Student: The target is a bacterial glycosyltransferase family 1 protein: MRALLVTNDFPPIVSGISTYFYQLWRHLPPEKVLVLAPWVEGCEEFDRRQSFKIVRKEMPVGKSRKEKVIKTSLNIFWALYLALRFRVTKLHCGQVVSAGLAGLTCKKLLGIPYAVYVYGSETVRFSRSKFLSRLIGRITEEAEEVVPNSDFTLEEYLRFGVPREKMVKITPGVDPEAFAPRGKPLEIVRRYGLDGPTLLTVGRLDERKGHDVVINALPKVAERFPKVKYLVVGKGREEERLKALARKVGVEDKVIFVGFVPDEELPGYYNVCDLFVLPNRETEESDYLRGDYEGFGIVFLEAGACAKPVVGGRSGGVEEAVVDGVTGLLVDPRSPEEVAGAVIELLEDRDLRERLGREGRRRAEQFDWRKLSLKLEGILT

The starting minibinder is: DDDDDERRFDRMMREFRRFKRRNGGNIIVYLSFFLRFFLFMLRIPDGDDVDDKFYSFLLLFFD

Structure prediction before any mutation:
């Protein structure tokens, strides 16, 4: 018995969905799994290191309507071929439309059941097209399981009309062996002159991550903690605006823009901080990101796995990754005053920091990719 | 002419509708129609209604 994952996102492509499927699939019995994914530069070297079989096919890389039609059609044809060639017994459809149509086609023509994986951002696109809305309705109706990545996505699909009994939630996870408490790496401490409390945000530099609110909170924090530093890991379109804001509010010497950090080095940055702070918020642009991998807030689980207290925004899927008062503090993500208050409270109260850190580690261990893969194995074939 | 693509699409849909009534369950014929439709989509200009044509064909395909 063999399962076929059909996905447009798989390593070496860098994305939250790529990580999600790779981390789930790599822990499954390799003889029971097959992956159909796009050919991209570097994939042959990546695939040779894997224990399971990956089939790569050239796909359009653009976002035009015609390119989407071609990509979907190719997924359908290759899924049909691979299902027959490798005697696939179940499909796992990594995107609701482009892969879900392959699942629906394989079910109609070959009688092969499928699970379809859903993300909350699709609901905006449903309302734009009556044909697409009806297709997604049919895809979810015929699926054996609908797999939301979060409570937020689950609720969105309940509103769309998917029965709760059809849903099997499989959240993103964390590797608690890679992200584990290890003390502050002296290399990073020395590189950035970290001689006081250290705050950290990890993520793309876009509006919804709330870097601006943290920067606006820093003057108040610095009154109590003059040596505070704020490490900003990531890149994005907001970088110059954030630098200008730090100058405007007089904290430019306290904000360190680290830039891109490779995955293998990332645990060191979590371990060097005293608090992880990400007052994420919803914006009009965040519709595509709500309920997706980034909307779940995996970085909160990574910080928790390193036993670091977190300050998060009350928005989207974050409340699933951060339990307010237990693993972190949730604040109004648009209030620099609430961010400053939460940061100061945590910096002043060692017992609270240590308790939230311990509970964060305990929660992160419940989101171990290996445990999530065991749940997936229950619907695999 | 300027509506030629629209007329060709409508004819393909009518032909496929007739096929479904006469031959439901024949995998080779379903794949043949899918291929015909796919080749049609490759030929027409990229535009606002390209994906709606595709989705409407698929709705008929799956009815």
């Amino acid at each position: 018995m063999r399962a076929l994952l059909v996905t447009n996102d798989f390593p070496p492509i860098v994305s939250g969905i790529s990580t999600y499927f790779y981390q789930l699939w790599r822990h499954l019995p390799p003889e029971k799994v097959l992956v159909l994914a796009p050919w991209v530069e570097g994939c042959e070297e990546f695939d040779r290191r894997q224990s399971f079989k990956i089939v790569r096919k050239e796909m359009p890389v653009g976002k035009s309507r015609k390119e989407k039609v071609i990509k979907t059609s190719l997924n359908i044809f290759w899924a049909l071929y691979l299902a027959l060639r490798f005697r696939v017994t179940k499909l796992h459809c990594g995107q609701v439309v482009s892969a879900g149509l392959a699942g629906l086609t394989c079910k109609k023509l070959l009688g092969i059941p499928y699970a379809v994986y859903v993300y909350g951002s699709e609901t905006v696109r449903f309302s734009r097209s009556k044909f697409l809305s009806r297709l997604i309705g049919r895809i979810t109706e015929e699926a054996e399981e609908v797999v939301p990545n979060s409570d937020f996505t689950l609720e969105e699909y309940l509103r769309f009309g998917v029965p709760r009994e059809k849903m099997v939630k499989i959240t993103p996870g964390v590797d608690p062996e890679a992200f584990a408490p290890r003390g502050k790496p002296l290399e990073i401490v020395r590189r950035y002159g970290l001689d006081g409390p250290t705050l950290l945000t990890v993520g793309r530099l876009d509006e919804r991550k709330g870097h601006d609110v943290v920067i606006n909170a820093l003057p108040k924090v610095a009154e109590r903690f003059p040596k505070v530093k704020y490490l900003v890991v990531g890149k994005g379109r907001e970088e110059e605006r954030l630098k200008a804001l730090a100058r405007k509010v007089g904290v430019e010497d306290k904000v360190i823009f680290v830039g891109f950090v490779p995955d293998e080095e990332l645990p060191g940055y979590y371990n060097v901080c005293d608090l992880f702070v990400l007052p994420n918020r919803e914006t009009e642009e965040s519709d595509y990101l709500r309920g997706d991998y980034e909307g779940f807030g995996i970085v909160f689980l990574e910080a928790g796995a390193c036993a670091k207290p977190v300050v998060g925004g009350r928005s989207g899927g974050v409340e699933e990754a951060v339990v307010d008062g237990v693993t972190g503090l949730l604040v109004d993500p648009r209030s620099p005053e609430e961010v400053a208050g939460a940061v100061i409270e945590l910096l002043e109260d060692r017992d609270l920091r240590e308790r939230l850190g311990r509970e964060g580690r305990r929660r992160a261990e419940q989101f171990d990719w290996r445990k999530l893969s065991l749940k997936l194995e229950g619907i695999l074939t | 002419d300027d509506d030629d693509d629209e007329r060709r699409f409508d004819r393909m849909m009518r032909e496929f509708r007739r096929f479904k009534r006469r031959n439901g369950g024949n995998i080779i014929v379903y794949l043949s129609f899918f291929l015909r439709f796919f080749l049609f989509m490759l030929r027409i200009p990229d535009g606002d209604d390209v994906d709606d044509k595709f989705y409407s064909f698929l709705l008929l395909f799956f009815d």

All structures, and all gains or losses in binding, are computed rather than measured.

Does Y30H+S56Q+L59W loosen the binder's hold on the target?

Tutor: No, the predicted hold is about the same, so the starting design remains the baseline. In the binder's second helix, His30 meets target Lys108 and Leu109 as tyrosine did. In its third, Gln56 still touches target Phe131, while the larger Trp59 also reaches Arg138, with no evident net benefit.

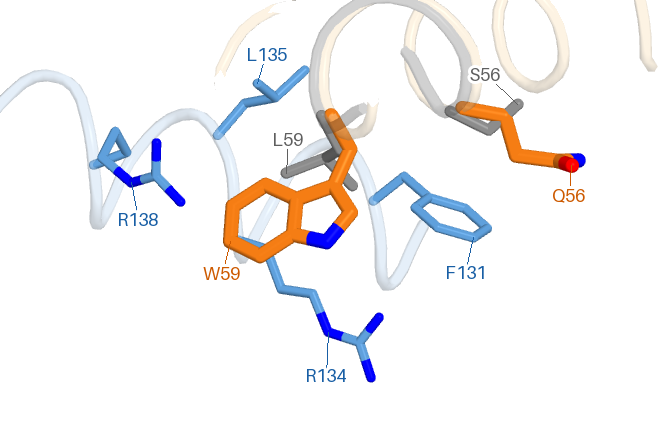
L59W and S56Q near target Phe131, Arg134, Leu135 and Arg138, with old side chains gray, new ones orange and target residues blue. Throughout, dashed lines are the polar contacts of just the one model drawn; a bond that most other predictions lack is treated as absent in the text.

Student: Does L42E+Y55E+L58I make this a better binder?

Tutor: No, a worse one is predicted. Glu42 preserves the old contacts but puts a charge against target Ile70. In the third helix, Glu55 loses target Leu132 and Leu135, and Ile58 trades Leu101 and Leu135 for Phe131. Poorer hydrophobic packing may be responsible.

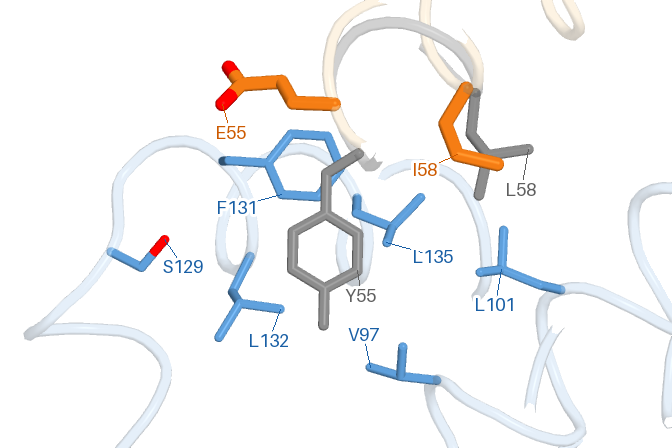
Y55E and L58I near target Leu101, Phe131, Leu132 and Leu135.

Student: What's the likely effect of F34W+F38D+F62P?

Tutor: Likely a large loss in binding, with no reliable placement of the binder. The baseline's Phe34 and Phe38 flank target Phe77, and its Phe62 covers Leu101 and Leu104. Aspartate and proline are probably poor substitutes on such greasy surfaces.

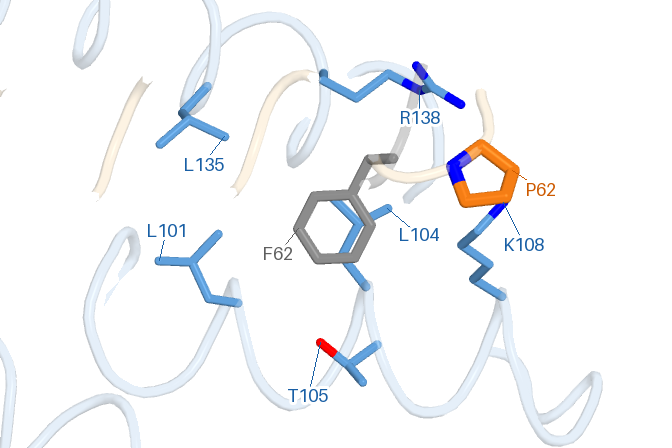
F62P, overlaid on the baseline's pose, near target Leu101, Leu104, Thr105 and Lys108.

Student: How would I27P+D48P+Y55E change engagement with the target?

Tutor: It strengthens predicted engagement, and this candidate becomes the baseline. Pro27 keeps the contact with target Leu109, Pro48 gives up a backbone hydrogen bond to Arg65, and Glu55 again touches only Phe131. These contacts don't explain the gain, though prolines near helix starts may steady the binder. Y55E is evidently tolerable here.

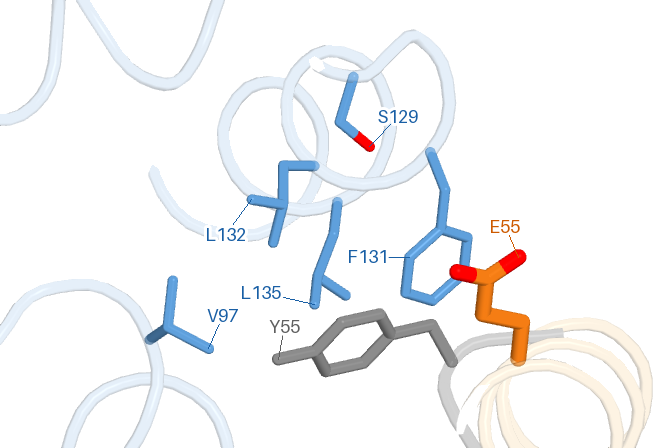
Y55E near target Phe131, Leu132 and Leu135.

Student: What does M12L+F38I+I44V do to affinity?

Tutor: It reduces predicted affinity. Binder position 12 stays clear of the target, and Val44 preserves the loop's backbone hydrogen bond to target Lys66. Ile38 keeps target Ser73 but loses Ile70 and Phe77, while binder Leu58 slips off Leu101. Those losses may matter in this combination.

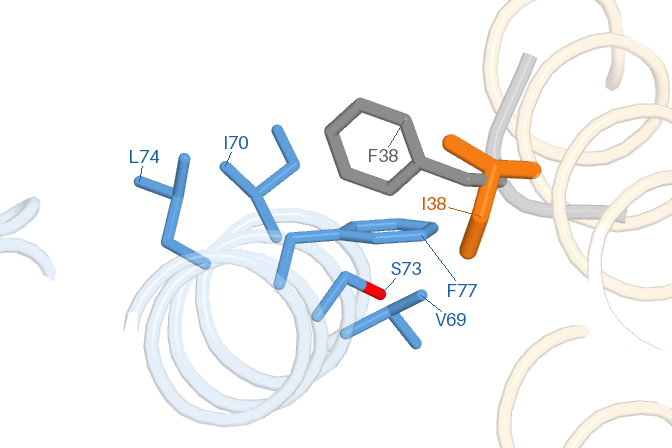
F38I near target Ile70, Ser73 and Phe77.

Student: Does Y30W+L59Q+F61Y weaken the hold?

Tutor: Yes, the modelled hold is much weaker. Trp30 keeps its partners, but polar Gln59 leaves target Phe131 and only grazes Arg134. Tyr61 retains target Thr105 without Lys108. The third helix seems less well seated.

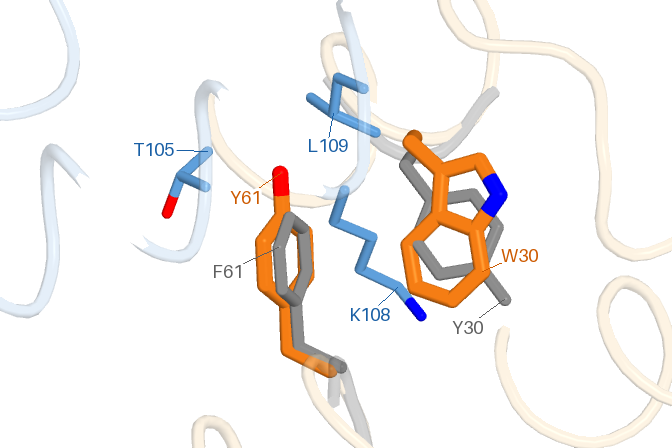
F61Y and Y30W near target Thr105, Lys108 and Leu109.

Student: Is the binder better with F34W+F37M+I44E?

Tutor: No, it is predicted to be far worse. Trp34 hydrogen-bonds to target Ser73 but loses Phe77, as does binder Phe38, so the bulkier ring may disturb this patch. Met37 drops a faint contact with target Val69, and Glu44 keeps the backbone bond to Lys66.

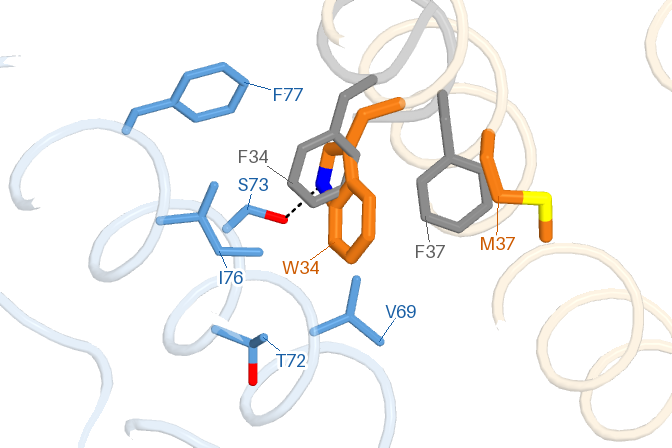
F34W and F37M near target Val69, Ser73, Ile76 and Phe77.

Student: What should we expect from Y30E+D51Q+F62V?

Tutor: Likely a large loss in binding. Glu30 gains a salt bridge to target Lys108 but stops packing against Leu109, and neutral Gln51 loses the salt bridge to Arg65. Val62 shifts toward target Leu135 and away from Leu101 and Thr105, perhaps being too short to fill the site.

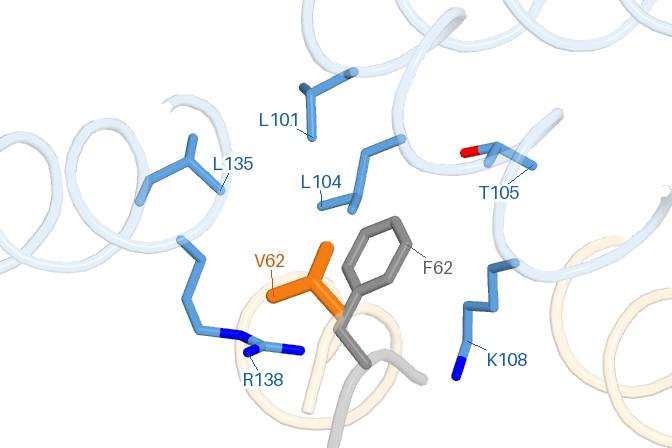
F62V near target Leu101, Leu104, Thr105 and Leu135.

Student: How would F34M+F38M+F61Q affect engagement?

Tutor: It greatly weakens modelled engagement. Met34 loses target Phe77, although Met38 keeps the old contacts and adds Leu74. Gln61 swaps packing against target Thr105 and Lys108 for a hydrogen bond to Thr105, which may not repay the loss of a ring.

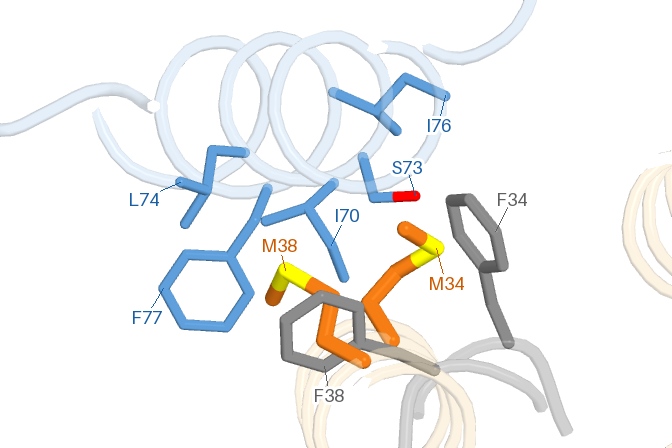
F38M and F34M near target Ile70, Ser73, Leu74, Ile76 and Phe77.

Student: What happens to affinity with F34L+F38I+L42M?

Tutor: Predicted affinity rises, making this candidate the baseline. Leu34 leaves target Ser73 but holds Ile76 and Phe77. Ile38 sits against Ser73 and Leu74, and Met42 preserves the contacts with Lys66 and Ile70. Binder Phe37 and Met41 gain packing against target Val69 and Ile70, respectively, so smaller side chains may let the second helix settle. F38I also appeared in a weaker candidate, so its neighbours probably matter.

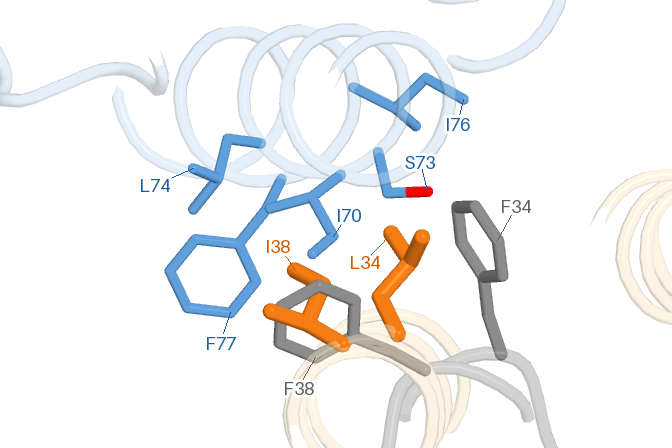
F38I and F34L near target Ser73, Leu74, Ile76 and Phe77.

Student: Does M41D+D51Y+F61Q reduce the binder's grip?

Tutor: Yes, the predicted grip falls sharply, and no dependable pose emerges. The baseline's Met41 covers target Val69 and Ile70, its Asp51 pairs with Arg65, and its Phe61 rests on Thr105. Removing that charge pair while making two hydrophobic positions polar could explain it.

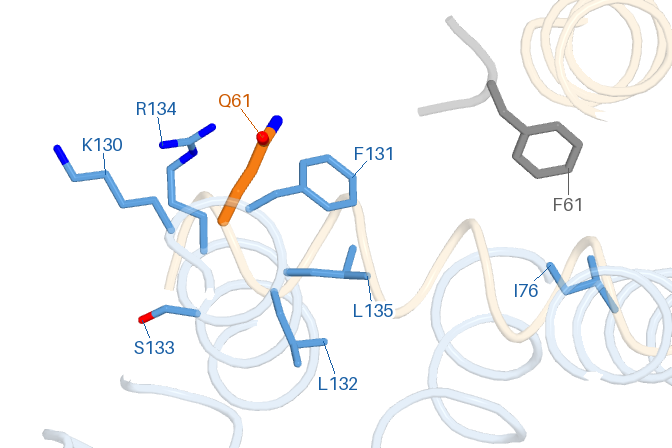
F61Q, overlaid on the baseline's pose, with target Ile76 and the stretch from Lys130 to Leu135.

Student: Does D51T+E55M+F62Y improve the binder?

Tutor: No, the prediction is far worse. Met55 regains target Leu132 and Leu135, and Tyr62 adds hydrogen bonds to Thr105 and the Leu101 backbone. However, Thr51 loses the Arg65 salt bridge, and binder Leu31 leaves target Phe77 and Leu80. Those losses, or the cost of burying a hydroxyl, may outweigh the additions.

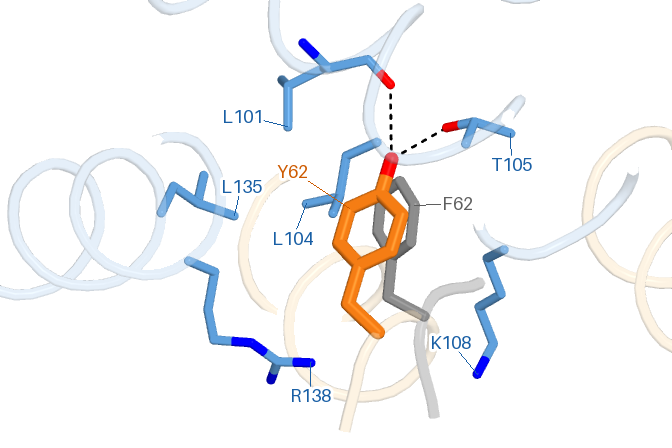
F62Y near target Leu101, Leu104, Thr105 and Leu135.

Student: What's the likely result of L31F+L34F+L58Q?

Tutor: Likely a large loss in binding, and the binder's placement is uncertain. Both second-helix leucines touched target Phe77, where two rings might crowd each other, although Phe34 was accommodated earlier. Gln58 replaces a leucine that lay against target Leu101 and Phe131, a poor setting for an amide.

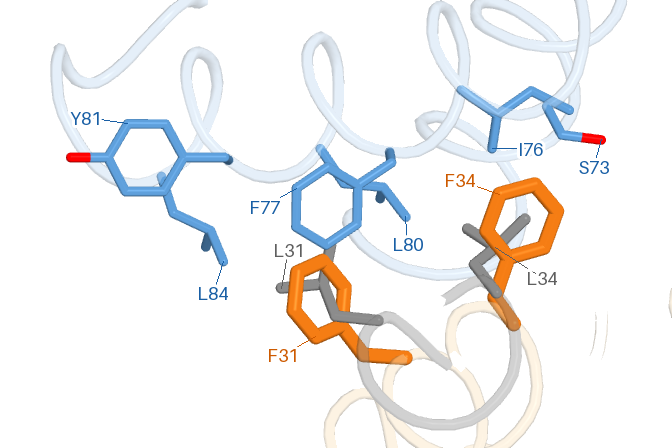
L31F and L34F near target Ile76, Phe77 and Leu80.

Student: How would L34V+E55P+L59F alter engagement?

Tutor: Predicted engagement is much weaker. Val34 keeps target Ile76 and Phe77, and Pro55 keeps Phe131, but Phe59 has no lasting contact. Binder Leu58 also leaves Phe131, and Phe62 loses its backbone bond to target Arg138. A proline in the middle of the third helix may distort it.

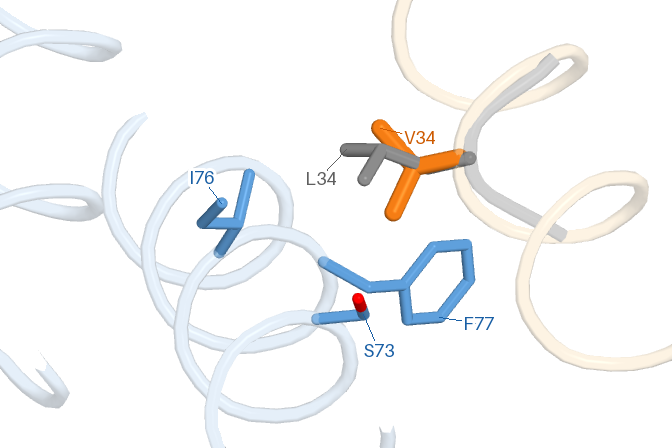
L34V near target Ser73, Ile76 and Phe77.

Student: What does G47K+E55H+L58I do to affinity?

Tutor: It lowers computed affinity. Loop residue Lys47 only brushes target Arg65, as glycine did, and His55 still meets Phe131. Ile58 again loses target Leu101, suggesting that leucine's shape reaches it better.

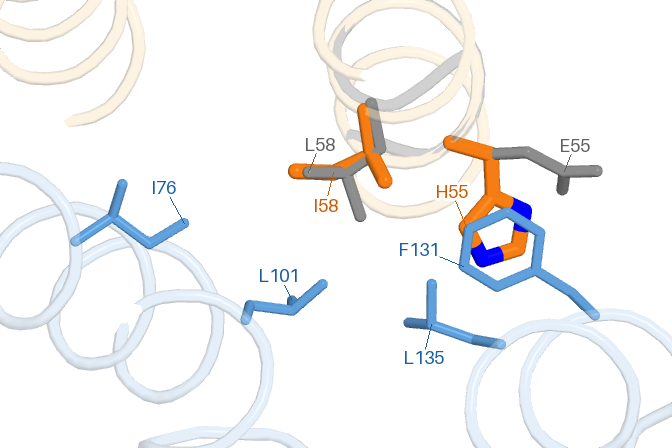
L58I and E55H near target Leu101 and Phe131.

Student: Which design comes out best overall?

Tutor: The one combining I27P+D48P+Y55E with F34L+F38I+L42M, predicted to bind far better than the starting design: DDDDDERRFDRMMREFRRFKRRNGGNPIVYLSFLLRFILFMMRIPDGPDVDDKFESFLLLFFD

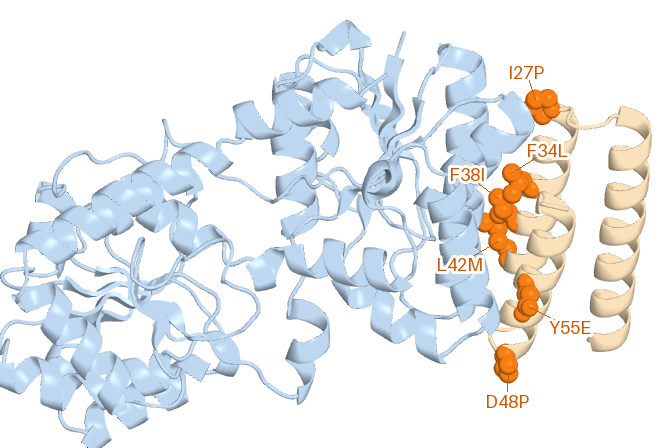
The final complex, with the target pale blue, the binder pale orange and side chains that differ from the start as orange spheres.

Student: What does this target want from a binder?

Tutor: The predictions favor two largely hydrophobic helices, though every candidate changes several residues, so individual preferences are inferences. On the second helix, they favor Leu31, Leu34 and Ile38 around target Leu74, Ile76, Phe77 and Leu80, with Met41 and Met42 by Ile70, and Pro27 and Tyr30 near Leu110 and Leu109. Binder positions 42 and 44 bond to target Lys66 through the backbone, which survives side-chain changes.

On the third helix, they favor an acidic Asp51 opposite target Arg65, Phe54 against Val69, Leu58 reaching Leu101, a hydrophobic residue at 59 against Phe131, and phenylalanines at 61 and 62 around Thr105. Position 55 can be polar.

They discourage tryptophan at 34, isoleucine at 58, proline in mid-helix, losing the charge at 51, and polar replacements at 38, 41, 58, 61 or 62, even where these add a hydrogen bond.